# A nanobody against a DUF1318 domain-containing protein

An aspartate sits in the middle of the nanobody's grip on this target, a DUF1318 domain-containing protein from Gammaproteobacteria. It projects from a helix beside a pair of leucines, where CDR1 and CDR2 of the starting binder converge. All structures and binding outcomes here are computed predictions, and none comes from an experiment.

Target sequence: MKKFLVSTFIALLTLSSVTISTASHAQQMTLQQAMDQLQQAKANGWVGEQPNGYLGVVEQTATAQQIAERINEARRQEYTRIAEENDIAVADVELLAGKRAIERSASGHFIKVDGQWRKKP

Starting nanobody: QVQLVESGGGLVQAGGSLRLSCAASGSTLSNYLLGWYRQAPGKQREVVATSVSVDSKSYADSVKGRFTISRDNDKNTVDLQMNNLKPEDTADYYCRALRLERGGIQKSYWGQGTQVTVSS

The two are predicted to dock like this:
Amino acid sequence: MKKFLVSTFIALLTLSSVTISTASHAQQMTLQQAMDQLQQAKANGWVGEQPNGYLGVVEQTATAQQIAERINEARRQEYTRIAEENDIAVADVELLAGKRAIERSASGHFIKVDGQWRKKP
Amino acid sequence: QVQLVESGGGLVQAGGSLRLSCAASGSTLSNYLLGWYRQAPGKQREVVATSVSVDSKSYADSVKGRFTISRDNDKNTVDLQMNNLKPEDTADYYCRALRLERGGIQKSYWGQGTQVTVSS
């Protein structure tokens, strides 16, 4: 976690643009695997950005769910850190990050607008 | 570079009102979390109010119901309307703009501050 937090997590909020143990996650995606697949997952329309600052699953598959879950866990930790550093509510950081993530999304990637998934123009 | 300039501070009687204004130059504020902070003598700076968008605002418990933050992205300003002022609201008030950048970088800009004194 600490080894990749600073540079990797913020890249996941932008274009760069992009998760243990024995029985439970031997078949589960690691954070690094999710980060490596994120750009392709967005291009394939599996996941998209939301105003709340977290990835949403557009195509309901196990792979899309694992990618979103691992990235969102990391994002939550980063938002908490930013909120503490700046003496602001975590919800404010989440909304700020979500707004920026949608604005920076590539054309054709999914974004959630008014509760609906649409491809960014 | 973003430059922030506060105005509207001064001396006011308890129970009165003041409106602080913060004007930005050098960049638009639409992509920033905007905030008002204050620092009383001998105390740590504390957040008073924040605005992520026109419709998304947060307040410290001590000012809720009395203070209102408002942003105007067209005028490039963020204001703090302070009503029912109390002596404990006496402080230097600072405007702040925070943006999240790629690569884990945070950009933060502060104004010079404006003094508010609330007399008994």

Residues are numbered sequentially along each chain, with no antibody numbering scheme. Swaps are always in the binder, and each mutant is built from and compared with the baseline, the best design up to that point.

## Around Asp92 and Asn86

The predicted verdict on V52W is greatly reduced binding. The binder's Val52, in CDR2, nestles against the target's Asp92, Leu95 and Leu96. With tryptophan there, the complex cannot be modelled reliably, which suggests that the ring is too large for the space.

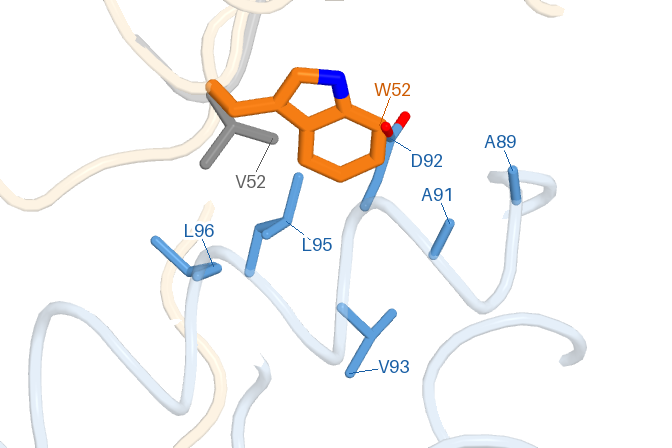
V52W overlaid on the baseline pose near target Asp92, Leu95 and Leu96, with the old side chain gray, the new one orange and target residues blue. Dashes in these pictures mark polar contacts in a single prediction; some don't hold up in repeat predictions, and the text doesn't count them.

The swap L33E is made in CDR1, and the predicted outcome for binding is a steep decline. Leu33 rests against the target's Asp92 and Leu96, whereas the mutant has no dependable placement. Glutamate would bring a negative charge up to an aspartate and remove a hydrophobic partner from the leucine, either of which could be costly.

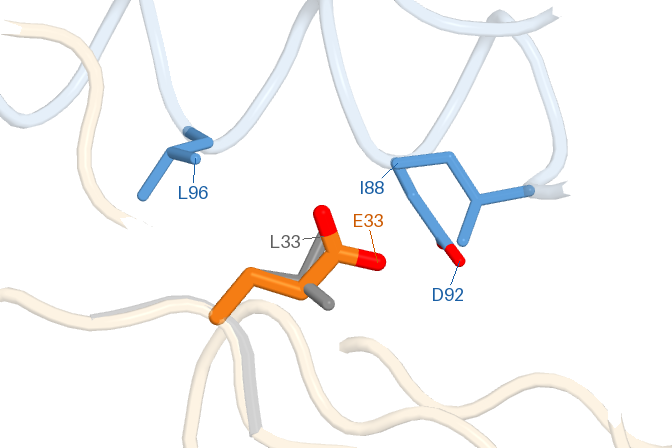
L33E overlaid on the baseline pose, with target Ile88, Asp92 and Leu96.

In summary, R96P with L98I is a large predicted setback. Both CDR3 residues lie against the target's Asn86, and Arg96 hydrogen-bonds to it. Proline makes no lasting contact, and isoleucine only grazes the target's Leu96. The binder's Glu101 also loses its salt bridge to target Arg104. Releasing Asn86 probably matters, though the swaps cannot be judged separately.

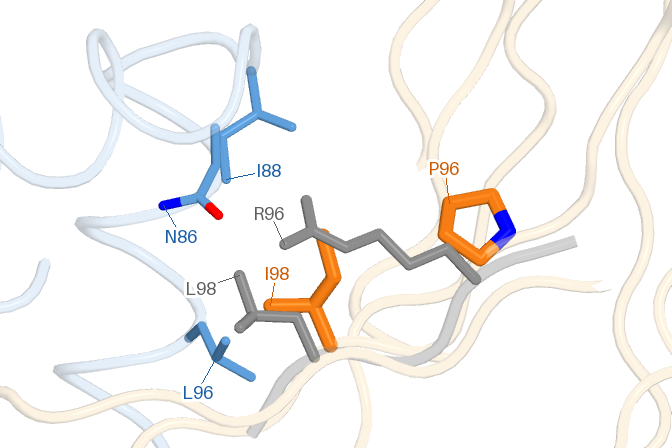
R96P and L98I, with target Asn86, Ile88 and Leu96.

For L33N with Q106Y, the verdict is much weaker predicted binding. Leu33 again gives way to a polar residue. In CDR3, tyrosine replaces a glutamine that touches the target's Ile82 and hydrogen-bonds to its Glu85 and Asn86. No trustworthy pose emerges, and either swap could be responsible.

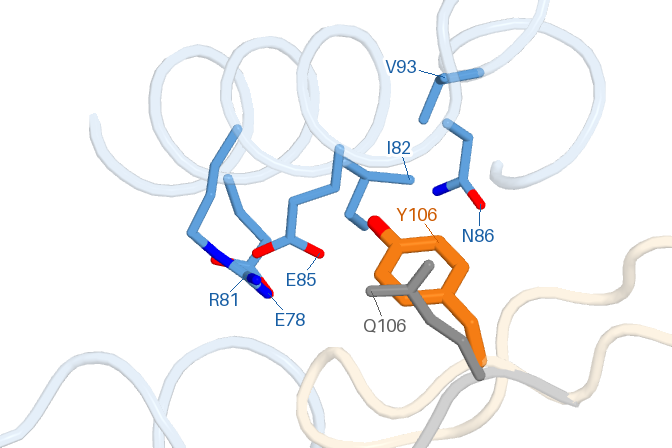
Q106Y overlaid on the baseline pose, with target residues including Ile82, Glu85 and Asn86.

## The edge along Lys99 and Arg100

Next the binder takes N31T and I105L, and binding is predicted to improve. In CDR1, threonine brushes the target's Leu96, Arg100 and Glu103, much as asparagine does. Neither residue at CDR3 position 105 holds a steady contact. The binder's Glu101 loses its bridge to target Arg104, and its Gln106 leaves target Ile82, so the contacts do not explain the gain. Both swaps enter the baseline.

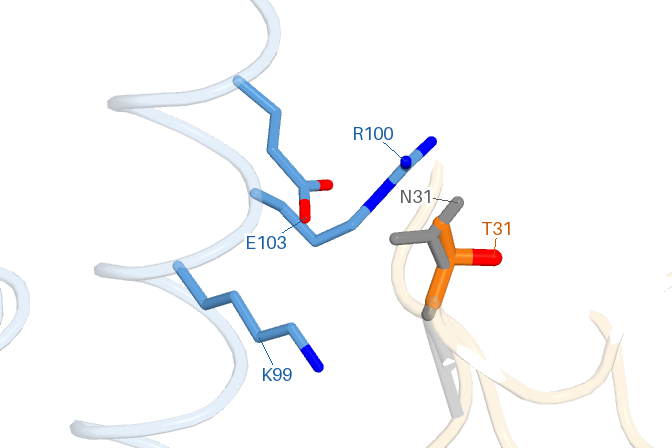
N31T, with target Lys99, Arg100 and Glu103.

Y32S with R99E amounts to a major setback in predicted binding. CDR1 position 32 only skims the target's Leu96 with either side chain. The binder's Arg99, in CDR3, lies against target Arg100 despite their like charges. Glutamate might seem a better partner, but it makes no stable contact, and the binder's Val47 loses its backbone hydrogen bond to target Asp87. Neither swap is tested alone.

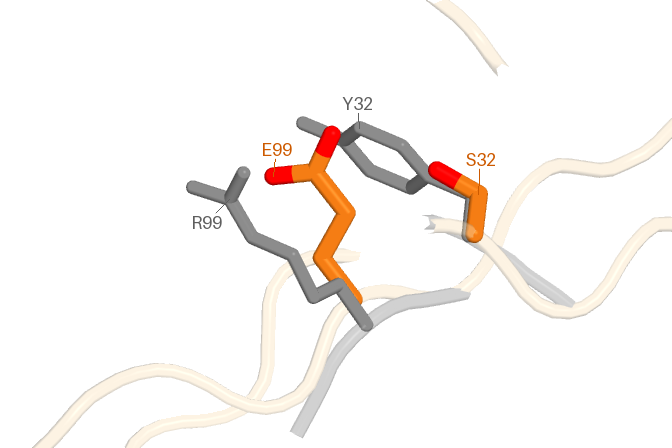
R99E and Y32S, with the old binder overlaid on the new pose and no target residue near enough to draw.

The verdict on S30W with V52L is sharply reduced binding in the prediction. CDR1 position 30 keeps its backbone hydrogen bond to the target's Lys99. Leu52 still meets target Leu95 and Leu96, but trades Asp92 for Lys99. The binder's Leu33 and Ser58 lose Asp92 as well. As with V52W, extra bulk at position 52 may disturb the fit, although Trp30 could share the blame.

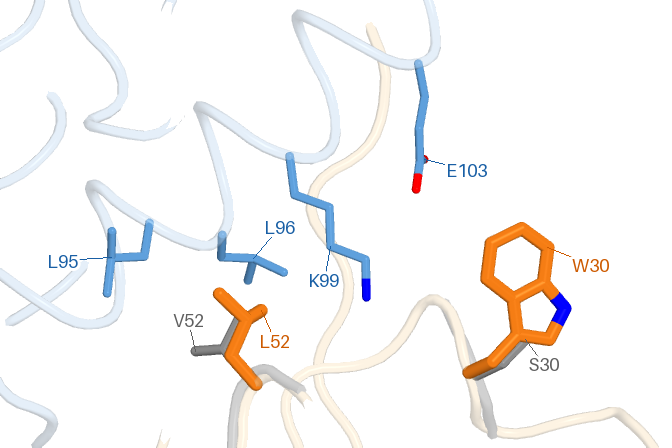
V52L and S30W, with the old binder overlaid on the new pose near target Leu95, Leu96, Lys99 and Glu103.

A single swap, E101L, is made in CDR3, and the expected outcome for binding is a decline. In this baseline Glu101 only brushes the target's Arg100 and Arg104. Leucine keeps a faint touch on Arg104, while the binder's Arg99 comes away from Arg100. An acid may suit these basic surroundings even without a salt bridge.

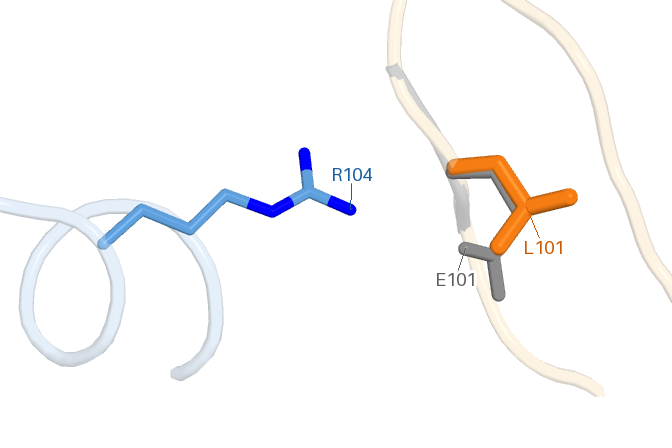
E101L, with the old binder overlaid on the new pose beside target Arg104.

## CDR3 and the target's helices

The summary for T50V with G104F is a predicted improvement. In CDR2, valine replaces threonine's hydrogen bond to the target's Asp92 with simple contact. In CDR3, a glycine that hardly reaches target Glu78 becomes a ring spread across Arg75, Glu78, Tyr79 and Ile82. The binder's Glu101 also gains a salt bridge to target Arg100. The newly covered surface is a plausible cause, though Phe104 is not tested alone. Both swaps are carried forward.

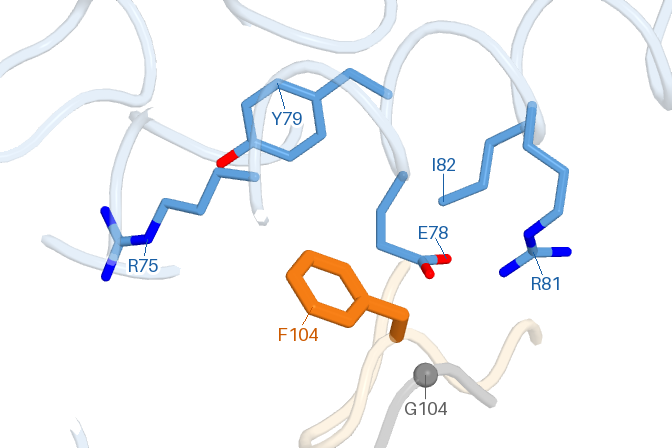
G104F, with target Arg75, Glu78, Tyr79, Arg81 and Ile82.

The verdict on E101L with R102P is essentially unchanged predicted binding. Leucine gives up the salt bridge to the target's Arg100. Proline stays against target Arg104, as the binder's Arg102 does, but without the like charge. Relief of that repulsion may offset the lost bridge. The baseline stays as it is.

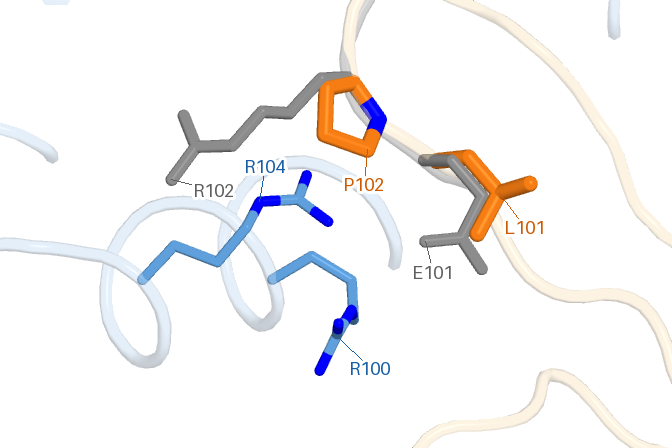
R102P and E101L, with target Arg100 and Arg104.

When R102P is combined with Y32S, predicted binding declines. Proline again touches the target's Arg104, and serine, like tyrosine, only skims its Leu96. The binder's Leu98 loses target Asn86, and its Arg99 loses target Arg100. Both mutants carrying Ser32 do poorly, so tyrosine may help support the loops, but its role is not isolated.

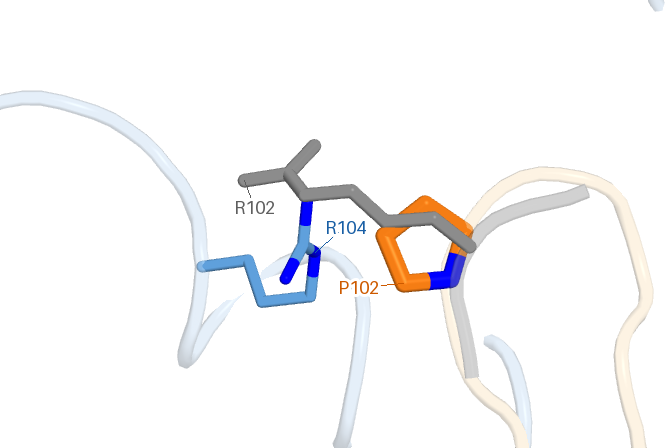
R102P beside target Arg104.

E101L with S108G comes out as a severe predicted setback. Glu101's salt bridge to the target's Arg100 is removed, while Ser108, also in CDR3, has no regular target contact to lose. The mutant cannot be placed with confidence, and this pairing does not show whether glycine's flexibility contributes.

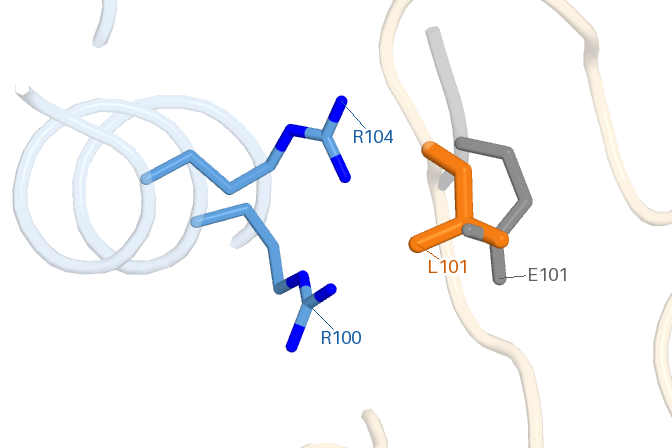
E101L in the mutant that also carries S108G, with target Arg100 and Arg104.

The verdict on E101L alone, on the present baseline, is far weaker predicted binding. The bridge to target Arg100 is again removed and no reliable pose is found, so S108G is not needed for such a drop. Glutamate appears valuable here, though the neutral result alongside R102P suggests that its importance depends on its neighbor.

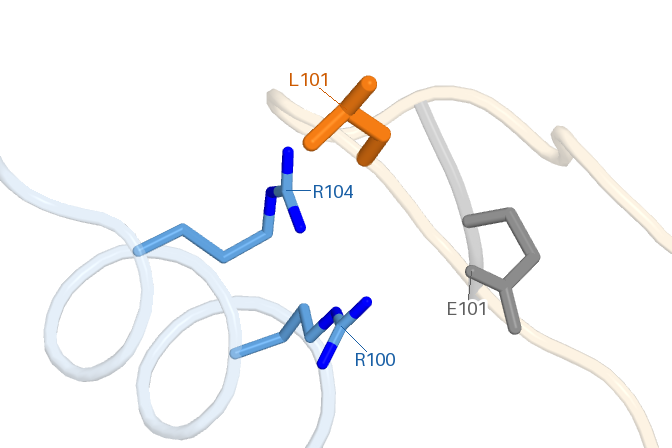
E101L as a single swap, with target Arg100 and Arg104.

The swap R102W is made, and the predicted outcome for binding is an improvement. Tryptophan keeps the contact with the target's Arg104, sheds the like charge and extends to target Glu49 and Ala101, while its backbone hydrogen-bonds to Arg75. Proline removes the charge too, so the ring's reach is probably part of the benefit. Elsewhere, the binder's Leu33 gains target Ile88 and its Leu100 gains Tyr79, while its Ser30 and Val50 let go of Lys99 and Asp92, respectively. Trp102 joins the baseline.

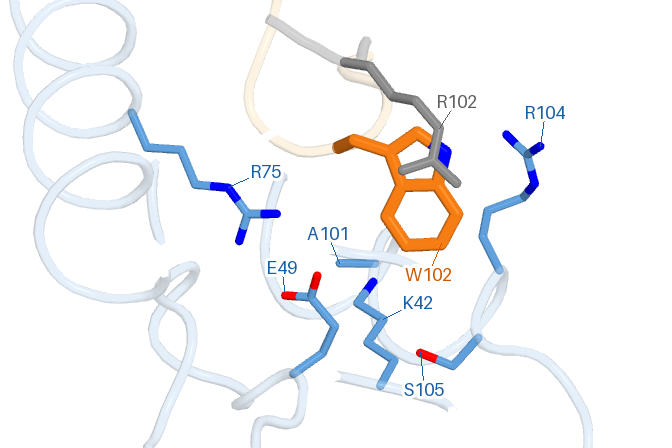
R102W, with the old binder overlaid on the new pose among target residues including Glu49, Arg75, Ala101 and Arg104.

## Polar contacts across the site

In brief, S58A is a setback for predicted binding. Ser58, in CDR2, hydrogen-bonds to the target's Asp92. Alanine has no hydroxyl and only grazes target Asp87 and Ile88, while the binder's Leu33 loses Ile88 and its Val52 loses Leu95. With position 50 now a valine, the aspartate may depend more on this serine as a polar partner.

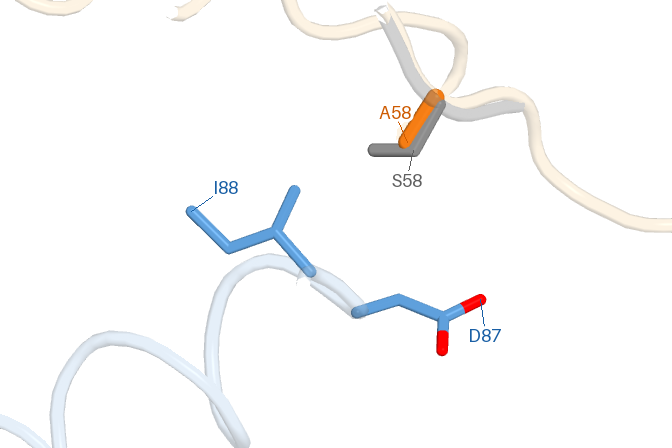
S58A, with the old binder overlaid on the new pose near target Asp87 and Ile88.

The verdict on L98R with E101R is greatly reduced predicted binding. Leu98 lies against the target's Asn86, and Glu101 now bridges to both its Arg100 and Arg104. Neither new arginine finds a steady contact. The pose shifts, and the binder's Leu33 leaves target Ile88 and Leu96. Repulsion from the target's arginines is a likely factor, though the two swaps are not separated.

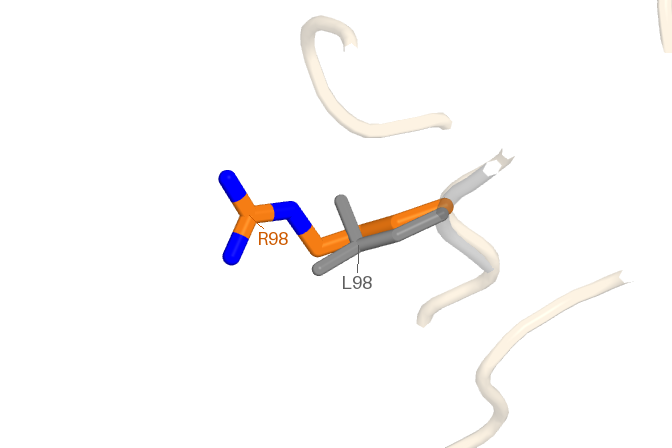
L98R, with the old binder overlaid on the new pose and no target residue within drawing range.

## The final design

The best design carries N31T, T50V, R102W, G104F and I105L. It is predicted to bind far better than the starting nanobody, and its interface is modelled with confidence.

Final sequence: QVQLVESGGGLVQAGGSLRLSCAASGSTLSTYLLGWYRQAPGKQREVVAVSVSVDSKSYADSVKGRFTISRDNDKNTVDLQMNNLKPEDTADYYCRALRLEWGFLQKSYWGQGTQVTVSS

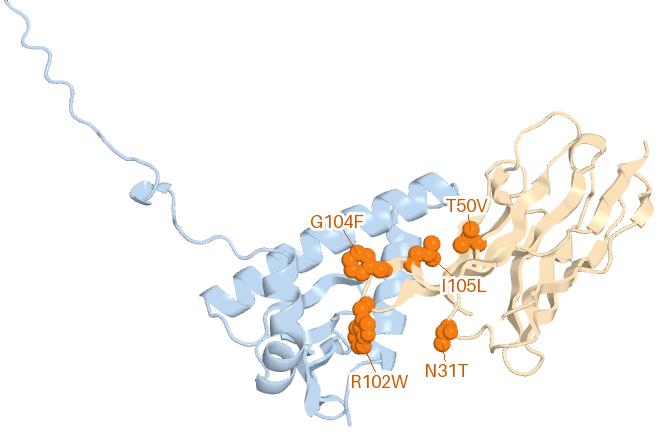
The final complex, with the target pale blue, the binder pale orange and side chains that differ from the start shown as orange spheres.

## What the target wants

Around the target's Asp92, Leu95 and Leu96, the predictions favor modest hydrophobic side chains, Leu33 and Val52, with a hydroxyl at binder position 58 to meet the aspartate. The target's Asn86 is held by the binder's Tyr37, Arg96 and Leu98, which offer hydrogen bonds and close packing.

In CDR3, the favored pattern is aromatic residues at 102 and 104, reaching the target's Arg104 and Glu78 respectively. Leu100 covers the hydrophobic patch of target Tyr79, Ile82, Leu96 and Ala97, and an acidic residue at 101 faces target Arg100 and Arg104.

The predictions argue against extra bulk at binder position 52, polar residues at 33, and removing the hydroxyl at 58 or the acid at 101 alone. Mutants that alter Tyr32, Arg96, Leu98 or Arg99 also fare poorly, though only ever as paired swaps.